Student: The target is an immunity protein from Gammaproteobacteria: MIDFEGIYKNESVEDVLLHFAPRTPYPNIDRMYVQYNFDVVGKDQLYPALAKLLREGKLVKDDKGHTLKGPNWKAPAFVTEKKYGIE

The starting minibinder is: MTAEELIRKLERGEVKTPEELQRLLDEVVGSGKVSKEQARKIANLARKPFANKPDEYDQAMPSIELLIEIINQ

In silico complex, binder last:
């Protein structure tokens, strides 16, 4: 069982986006922050972090607007350390 | 309606659907009198009624994205 609350509360916004943005649409990530760490969306930290990762080539958009892993993508530490029930 | 009137309506829980949110927001933004502070407050208030309803949250997101655009211009 994945501990989504732990991830969204404890990990940086950029690390959350690195893992989840290639896996789920942006509205789902925005909604998860509403549930678990409202300050992130309330202080407008989510969209600028996504924009930064796109500029850095860590995430990219395809021709249909889906977010994919970019050429500079790297798995965040919480994924490689298999924290929160992530495989 | 004005941005302040929409804020109060949201605070009172009177905006029940994504379609109603979109209609009211289009009117408010069309007036051209929405500050970044007001846009942020509306976006924050608009997220809460739909947080437990994934389909409605998806329907509300274009309105929230419009507000995000205003906040970040």

Where do they meet?

Tutor: Binder helices 3 and 4 and their connecting loop cover a mostly helical patch, from target Y26 to P48. The structures and outcomes here are all computed, not measured. Each design edits the best binder so far, called the reference.

Student: Binder Y57 hydrogen-bonds to target D30 and packs against R31 and V34. Binder N72 hydrogen-bonds to target D44, and R40 grazes target G42 and D44. Does R40K/Y57I/N72D make the binder stickier?

Tutor: No, it is predicted far less sticky, with no reliable placement. Losing the tyrosine's bond and putting an acid near target D44 may both hurt.

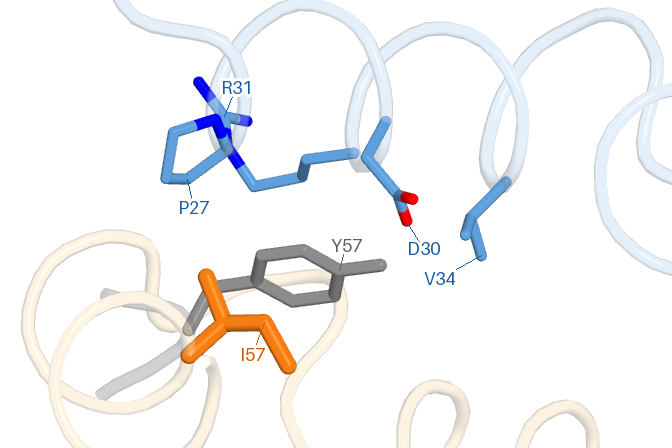
Y57I overlaid on the reference pose by target P27, D30, R31 and V34, with the old side chain gray, the new orange and the target blue. Each close-up shows one of several predicted models, with close polar atoms joined by dashes; the text follows the consensus of the predictions, so the two can differ.

Student: Binder R47 forms a salt bridge with target D30 and touches V34 and V41, while binder D58 brushes target P27. True or false: R47H/Y57N/D58L would cost some binding.

Tutor: True, much predicted binding is lost, and the pose is uncertain. Both polar partners of target D30 are shortened, probably beyond reach.

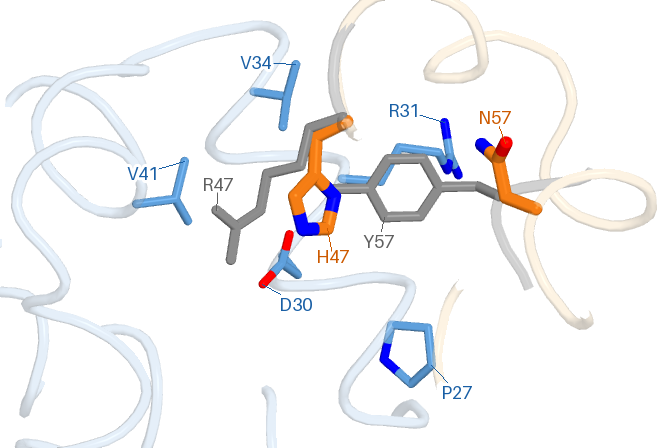
Y57N/R47H on the reference pose, with target P27, D30, R31, V34 and V41.

Student: Binder P54 rests against target R31. Is R40E/P54R predicted to be the better binder?

Tutor: No, far worse, without a settled pose. Each new charge may meet a like one, at target D44 and R31 respectively.

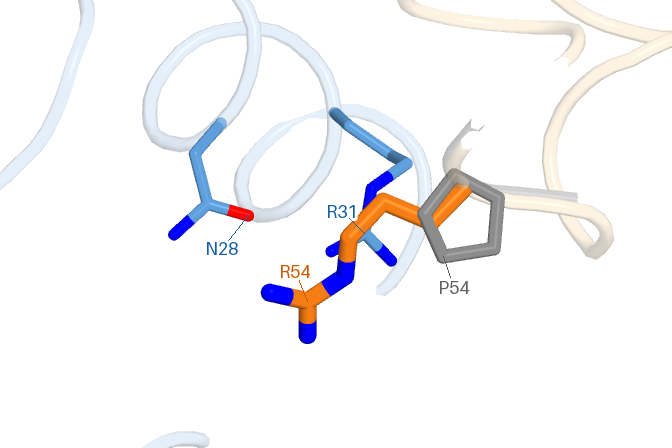
P54R on the reference pose, with target N28 and R31.

Student: Binder N44 touches target F38 and hydrogen-bonds to the G42 backbone. Binder A51 touches target V34 and bonds through its backbone to Q35; binder P62 has no steady partner. Does N44A/A51F/Y57E/P62E make it stickier?

Tutor: No, far less sticky in the prediction, with no dependable pose. Glutamate facing target D30 is one suspect among four edits.

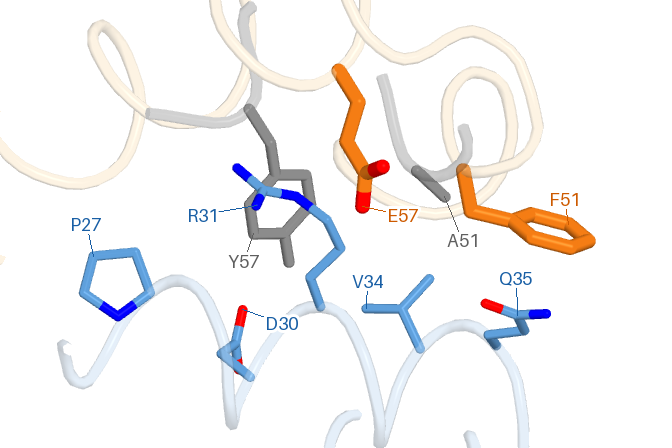
Y57E/A51F with target P27, D30, R31, V34 and Q35.

Student: Binder K48 lies against target F38, and I71 against target D44. True or false: R47I/K48M/I71R/N72E would cost binding.

Tutor: True, the predicted loss is large, and placement is unclear. Removing the salt bridge to target D30 plausibly contributes.

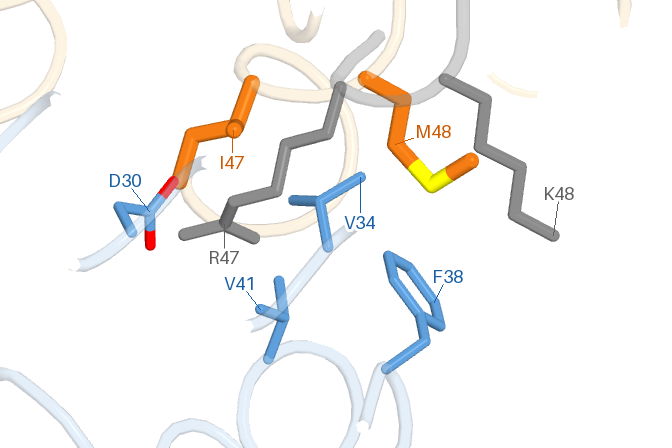
R47I/K48M with target D30, V34, F38 and V41.

Student: N44D/A51S/N72H changes the hydrogen-bond partners of target G42, Q35 and D44. Is it predicted better?

Tutor: No, worse. Binder S51 and H72 keep their bonds, and H72 reaches target P48, but the new aspartate loses target G42. Binder Y57 also leaves target V34, and I71 leaves target D44. Aspartate's side chain cannot donate a hydrogen bond, which may explain part of this.

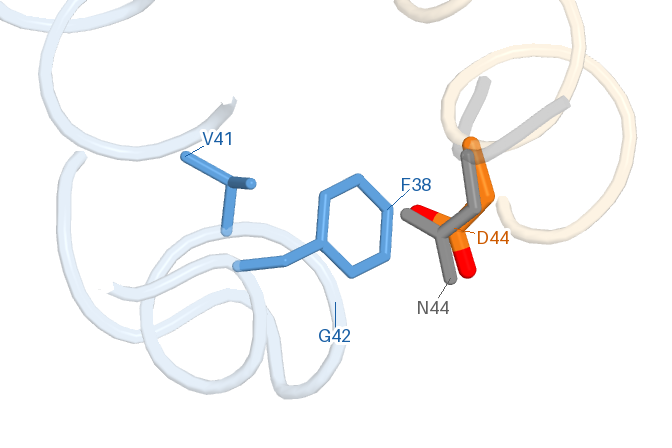
N44D with target F38, V41 and G42.

Student: Binder M61 nestles against target Y26, P27 and D30. Does D58S/M61R make it stickier?

Tutor: No, it is modelled as far less sticky, with no clear pose. The rings of target Y26 and P27 may prefer an uncharged neighbor.

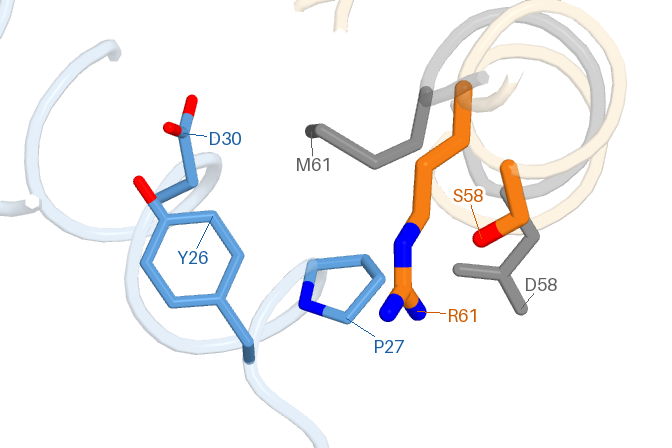
M61R/D58S on the reference pose, with target Y26, P27 and D30.

Student: R47K/K48R/P54D/I71T alters contacts with target D30, F38, R31 and D44. True or false: it would cost binding.

Tutor: True, predicted binding falls sharply, and no trustworthy pose emerges. Keeping both positive charges is not enough here. Side-chain shape may matter, though no edit is isolated.

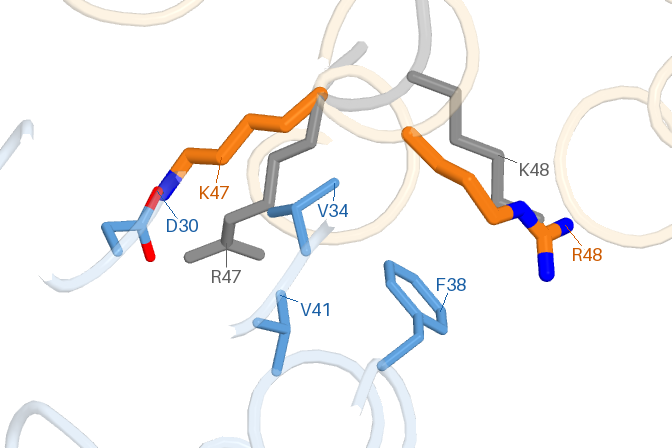
R47K/K48R with target D30, V34, F38 and V41.

Student: Is A51L/M61R, at the contacts with target V34 and Y26, predicted better?

Tutor: No, far worse, with placement unresolved. Both designs containing M61R fare badly, which casts suspicion on that arginine.

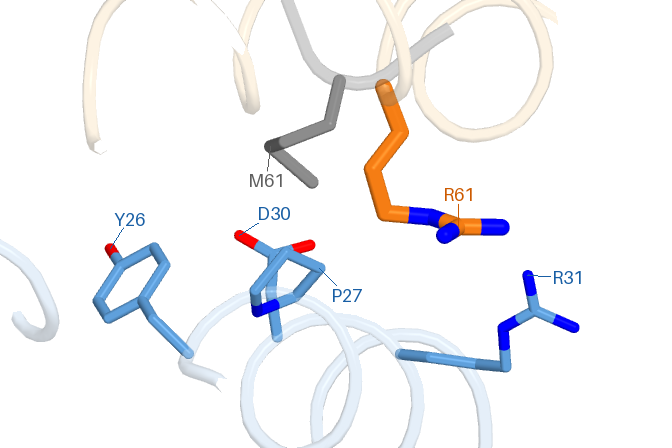
M61R with target Y26, P27, D30 and R31.

Student: Binder I68 touches target Y47, near where I71 meets target D44. Does I68W/I71Y make it stickier?

Tutor: No, it is predicted far less sticky and lacks a convincing pose. Two large rings may crowd this end of helix 4.

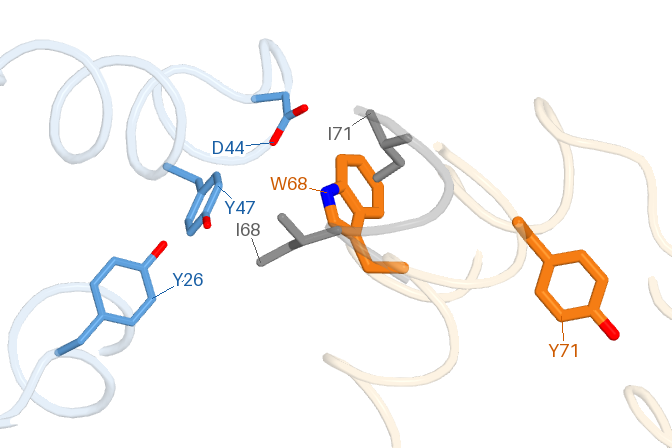
I68W/I71Y with target Y26, D44 and Y47.

Student: K48L/A51F/D58M changes the neighbors of target F38, V34 and P27. True or false: it would cost binding.

Tutor: False; it gains predicted binding and becomes the reference. Binder L48 keeps target F38, and M58 now packs against target P27. Binder F51 touches target V34 and Q35, with a backbone hydrogen bond to R31. Added nonpolar packing seems to outweigh two losses: binder N52's bond to target Q35, and Y57's contact with target V34. The credit cannot be divided among the edits.

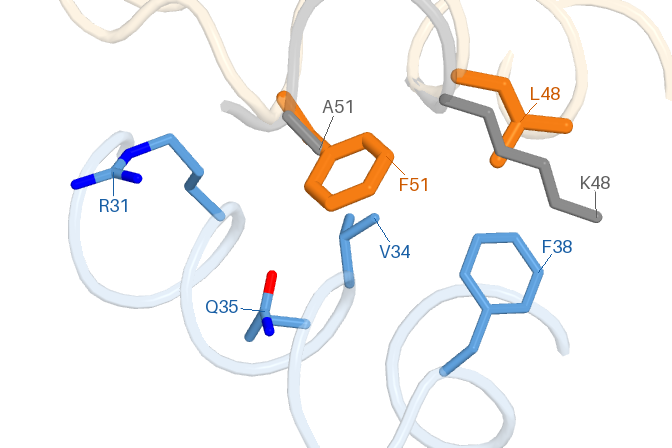
A51F/K48L with target R31, V34, Q35 and F38.

Student: Binder N44 and Y57 still bond to target G42 and D30. Is N44L/Y57W predicted better?

Tutor: No, far worse, with no reliable pose. Leucine's side chain cannot hydrogen-bond, and tryptophan lacks tyrosine's hydroxyl, so both bonds are probably disrupted.

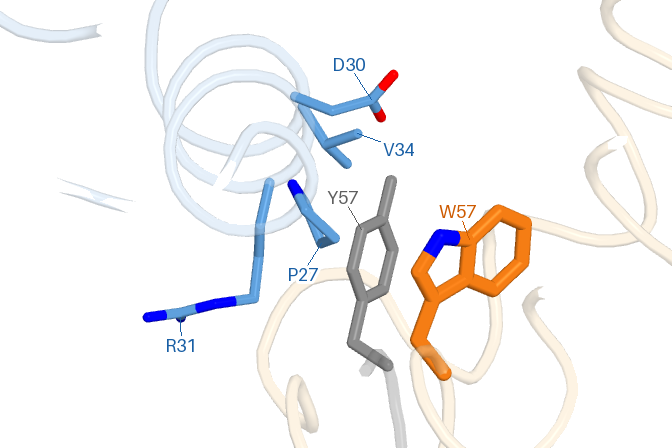
Y57W on the reference pose, with target P27, D30, R31 and V34.

Student: Binder N72, like I68, now touches target Y47, and R47 still pairs with target D30. Does R47I/I68Y/N72H make it stickier?

Tutor: No, far less sticky by prediction, and its position is uncertain. The missing salt bridge is again a likely contributor.

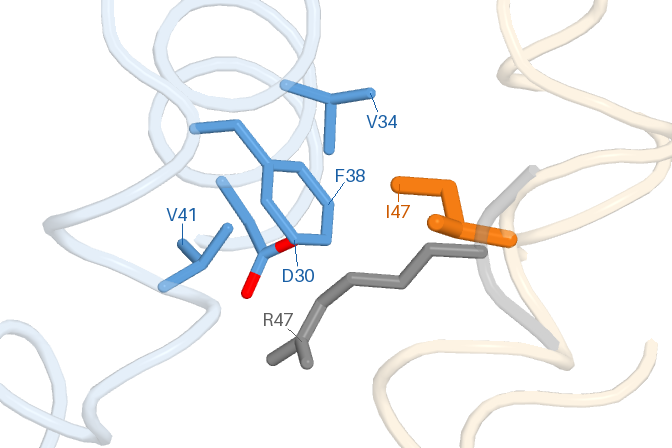
R47I on the reference pose, with target D30, V34, F38 and V41.

Student: Binder E56 has no lasting contact, while M61 meets target Y26, P27 and D30. True or false: E56D/M61W would cost binding.

Tutor: False; predicted binding improves, and both edits join the reference. Binder D56 stays free, and W61 keeps methionine's partners. Its broad ring probably covers them better, though the edits come together.

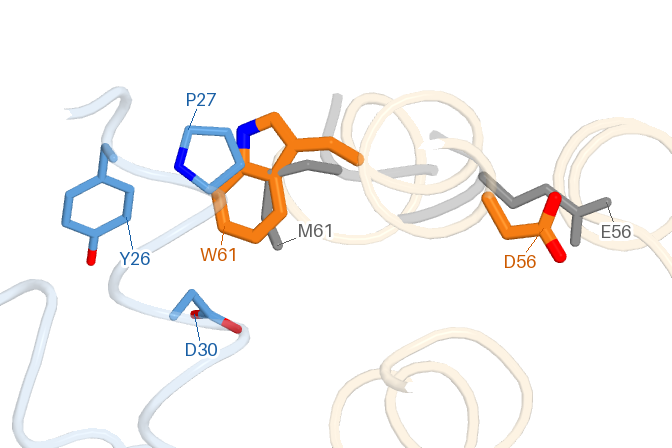
M61W/E56D with target Y26, P27 and D30.

Student: Binder K9, in helix 1, has no steady contact, and I71 touches target D44. Is K9A/I71V predicted better?

Tutor: No, comparable, so the reference stays. Valine still touches target D44, suggesting a smaller nonpolar side chain suffices.

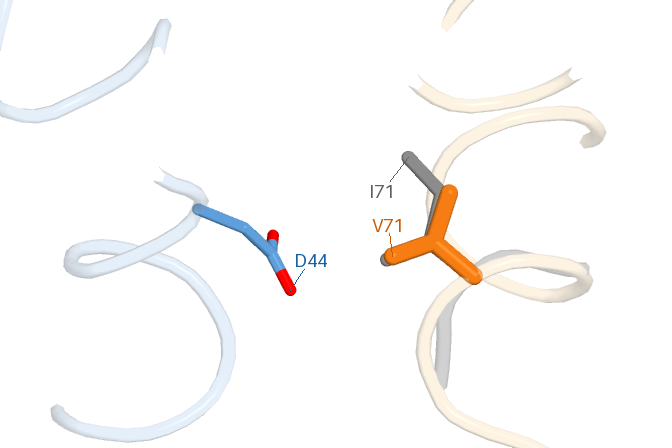
I71V with target D44.

Student: Like K9, binder E20 in helix 2 and P49 in helix 3 lack steady contacts, while R40 skims target G42 and D44. Does K9A/E20A/R40S/P49A make it stickier?

Tutor: Yes, predicted stickier, and all four edits carry forward. The alanines make no steady contact and S40 only grazes target G42, but binder R47 gains a hydrogen bond to target V41's backbone. Replacing proline may steady helix 3, though the contacts don't reveal which edit helps.

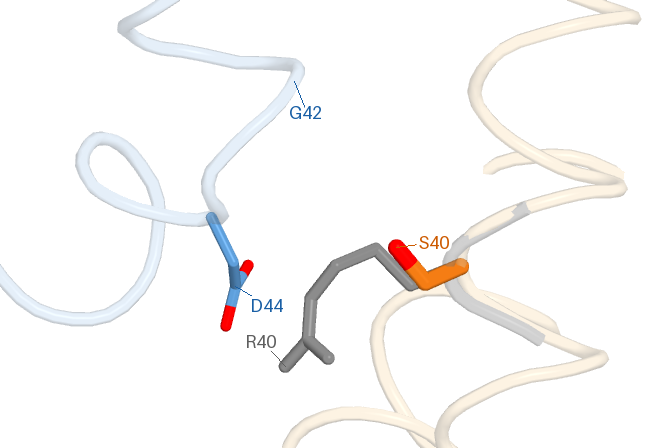
R40S with target G42 and D44.

Student: True or false: S40F/R47I, changing those partners of target G42, D30 and V41, would cost binding.

Tutor: True, the predicted loss is large, with no settled pose. Isoleucine can make neither of arginine's polar links, a likely reason every design containing R47I suffers.

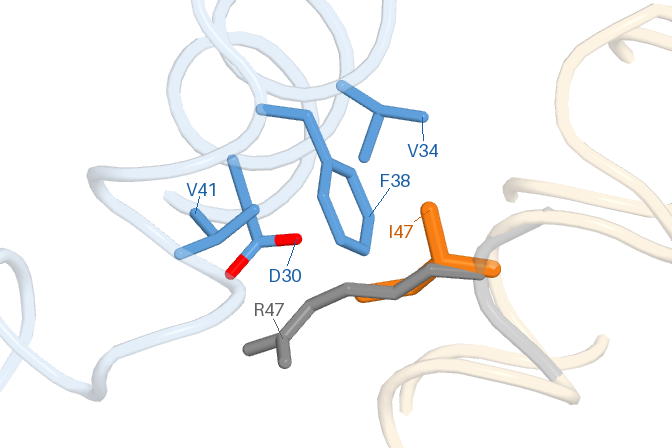
R47I on the reference pose, with target D30, V34, F38 and V41.

Student: Binder W61 covers target Y26, P27 and D30, and I71 meets target D44. Is W61G/I71Y predicted better?

Tutor: No, far worse. Glycine merely brushes target P27, while Y71 keeps target D44. Binder M58 and E65 pick up target N28 and Y26 respectively, and N44 loses its packing against target G42. Removing the large ring probably outweighs the gains.

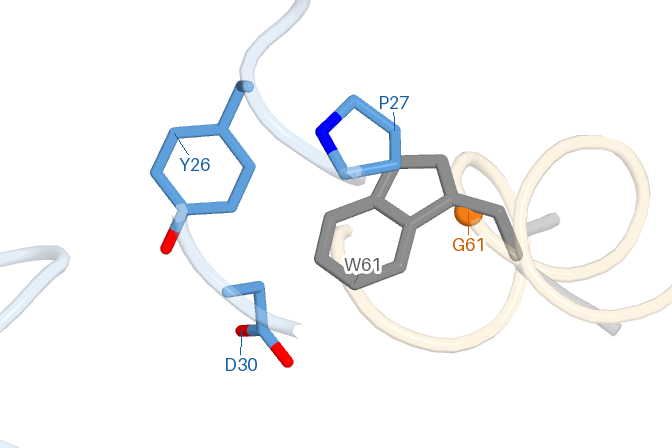
W61G with target Y26, P27 and D30.

Student: Which design comes out best overall?

Tutor: The one carrying K9A/E20A/R40S/K48L/P49A/A51F/E56D/D58M/M61W, predicted far better than the start and with a confidently modelled interface: MTAEELIRALERGEVKTPEALQRLLDEVVGSGKVSKEQASKIANLARLAFFNKPDDYMQAWPSIELLIEIINQ

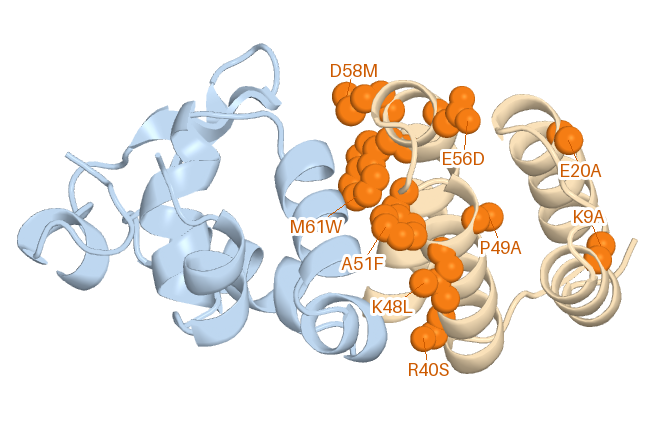
The final complex, with the target pale blue, the binder pale orange and the changed side chains as orange spheres.

Student: What does this target want from a binder?

Tutor: The predictions favor polar anchors surrounded by nonpolar packing. The anchors are binder R47 and Y57 at target D30, N44 at target G42's backbone, and N72 at target D44. For packing, they favor aromatic W61 over target Y26 and P27 and aromatic F51 at target V34, with nonpolar L48 at target F38 and M58 at target P27. Binder P54 and I68 stay against target R31 and Y47, and position 71 accepts isoleucine or valine.

They disfavor replacing binder R47 or Y57, losing the hydrogen-bond donor at 44, putting arginine or glycine at 61, and placing large rings at 68 and 71. Since every design combines edits, each single-position preference remains an inference.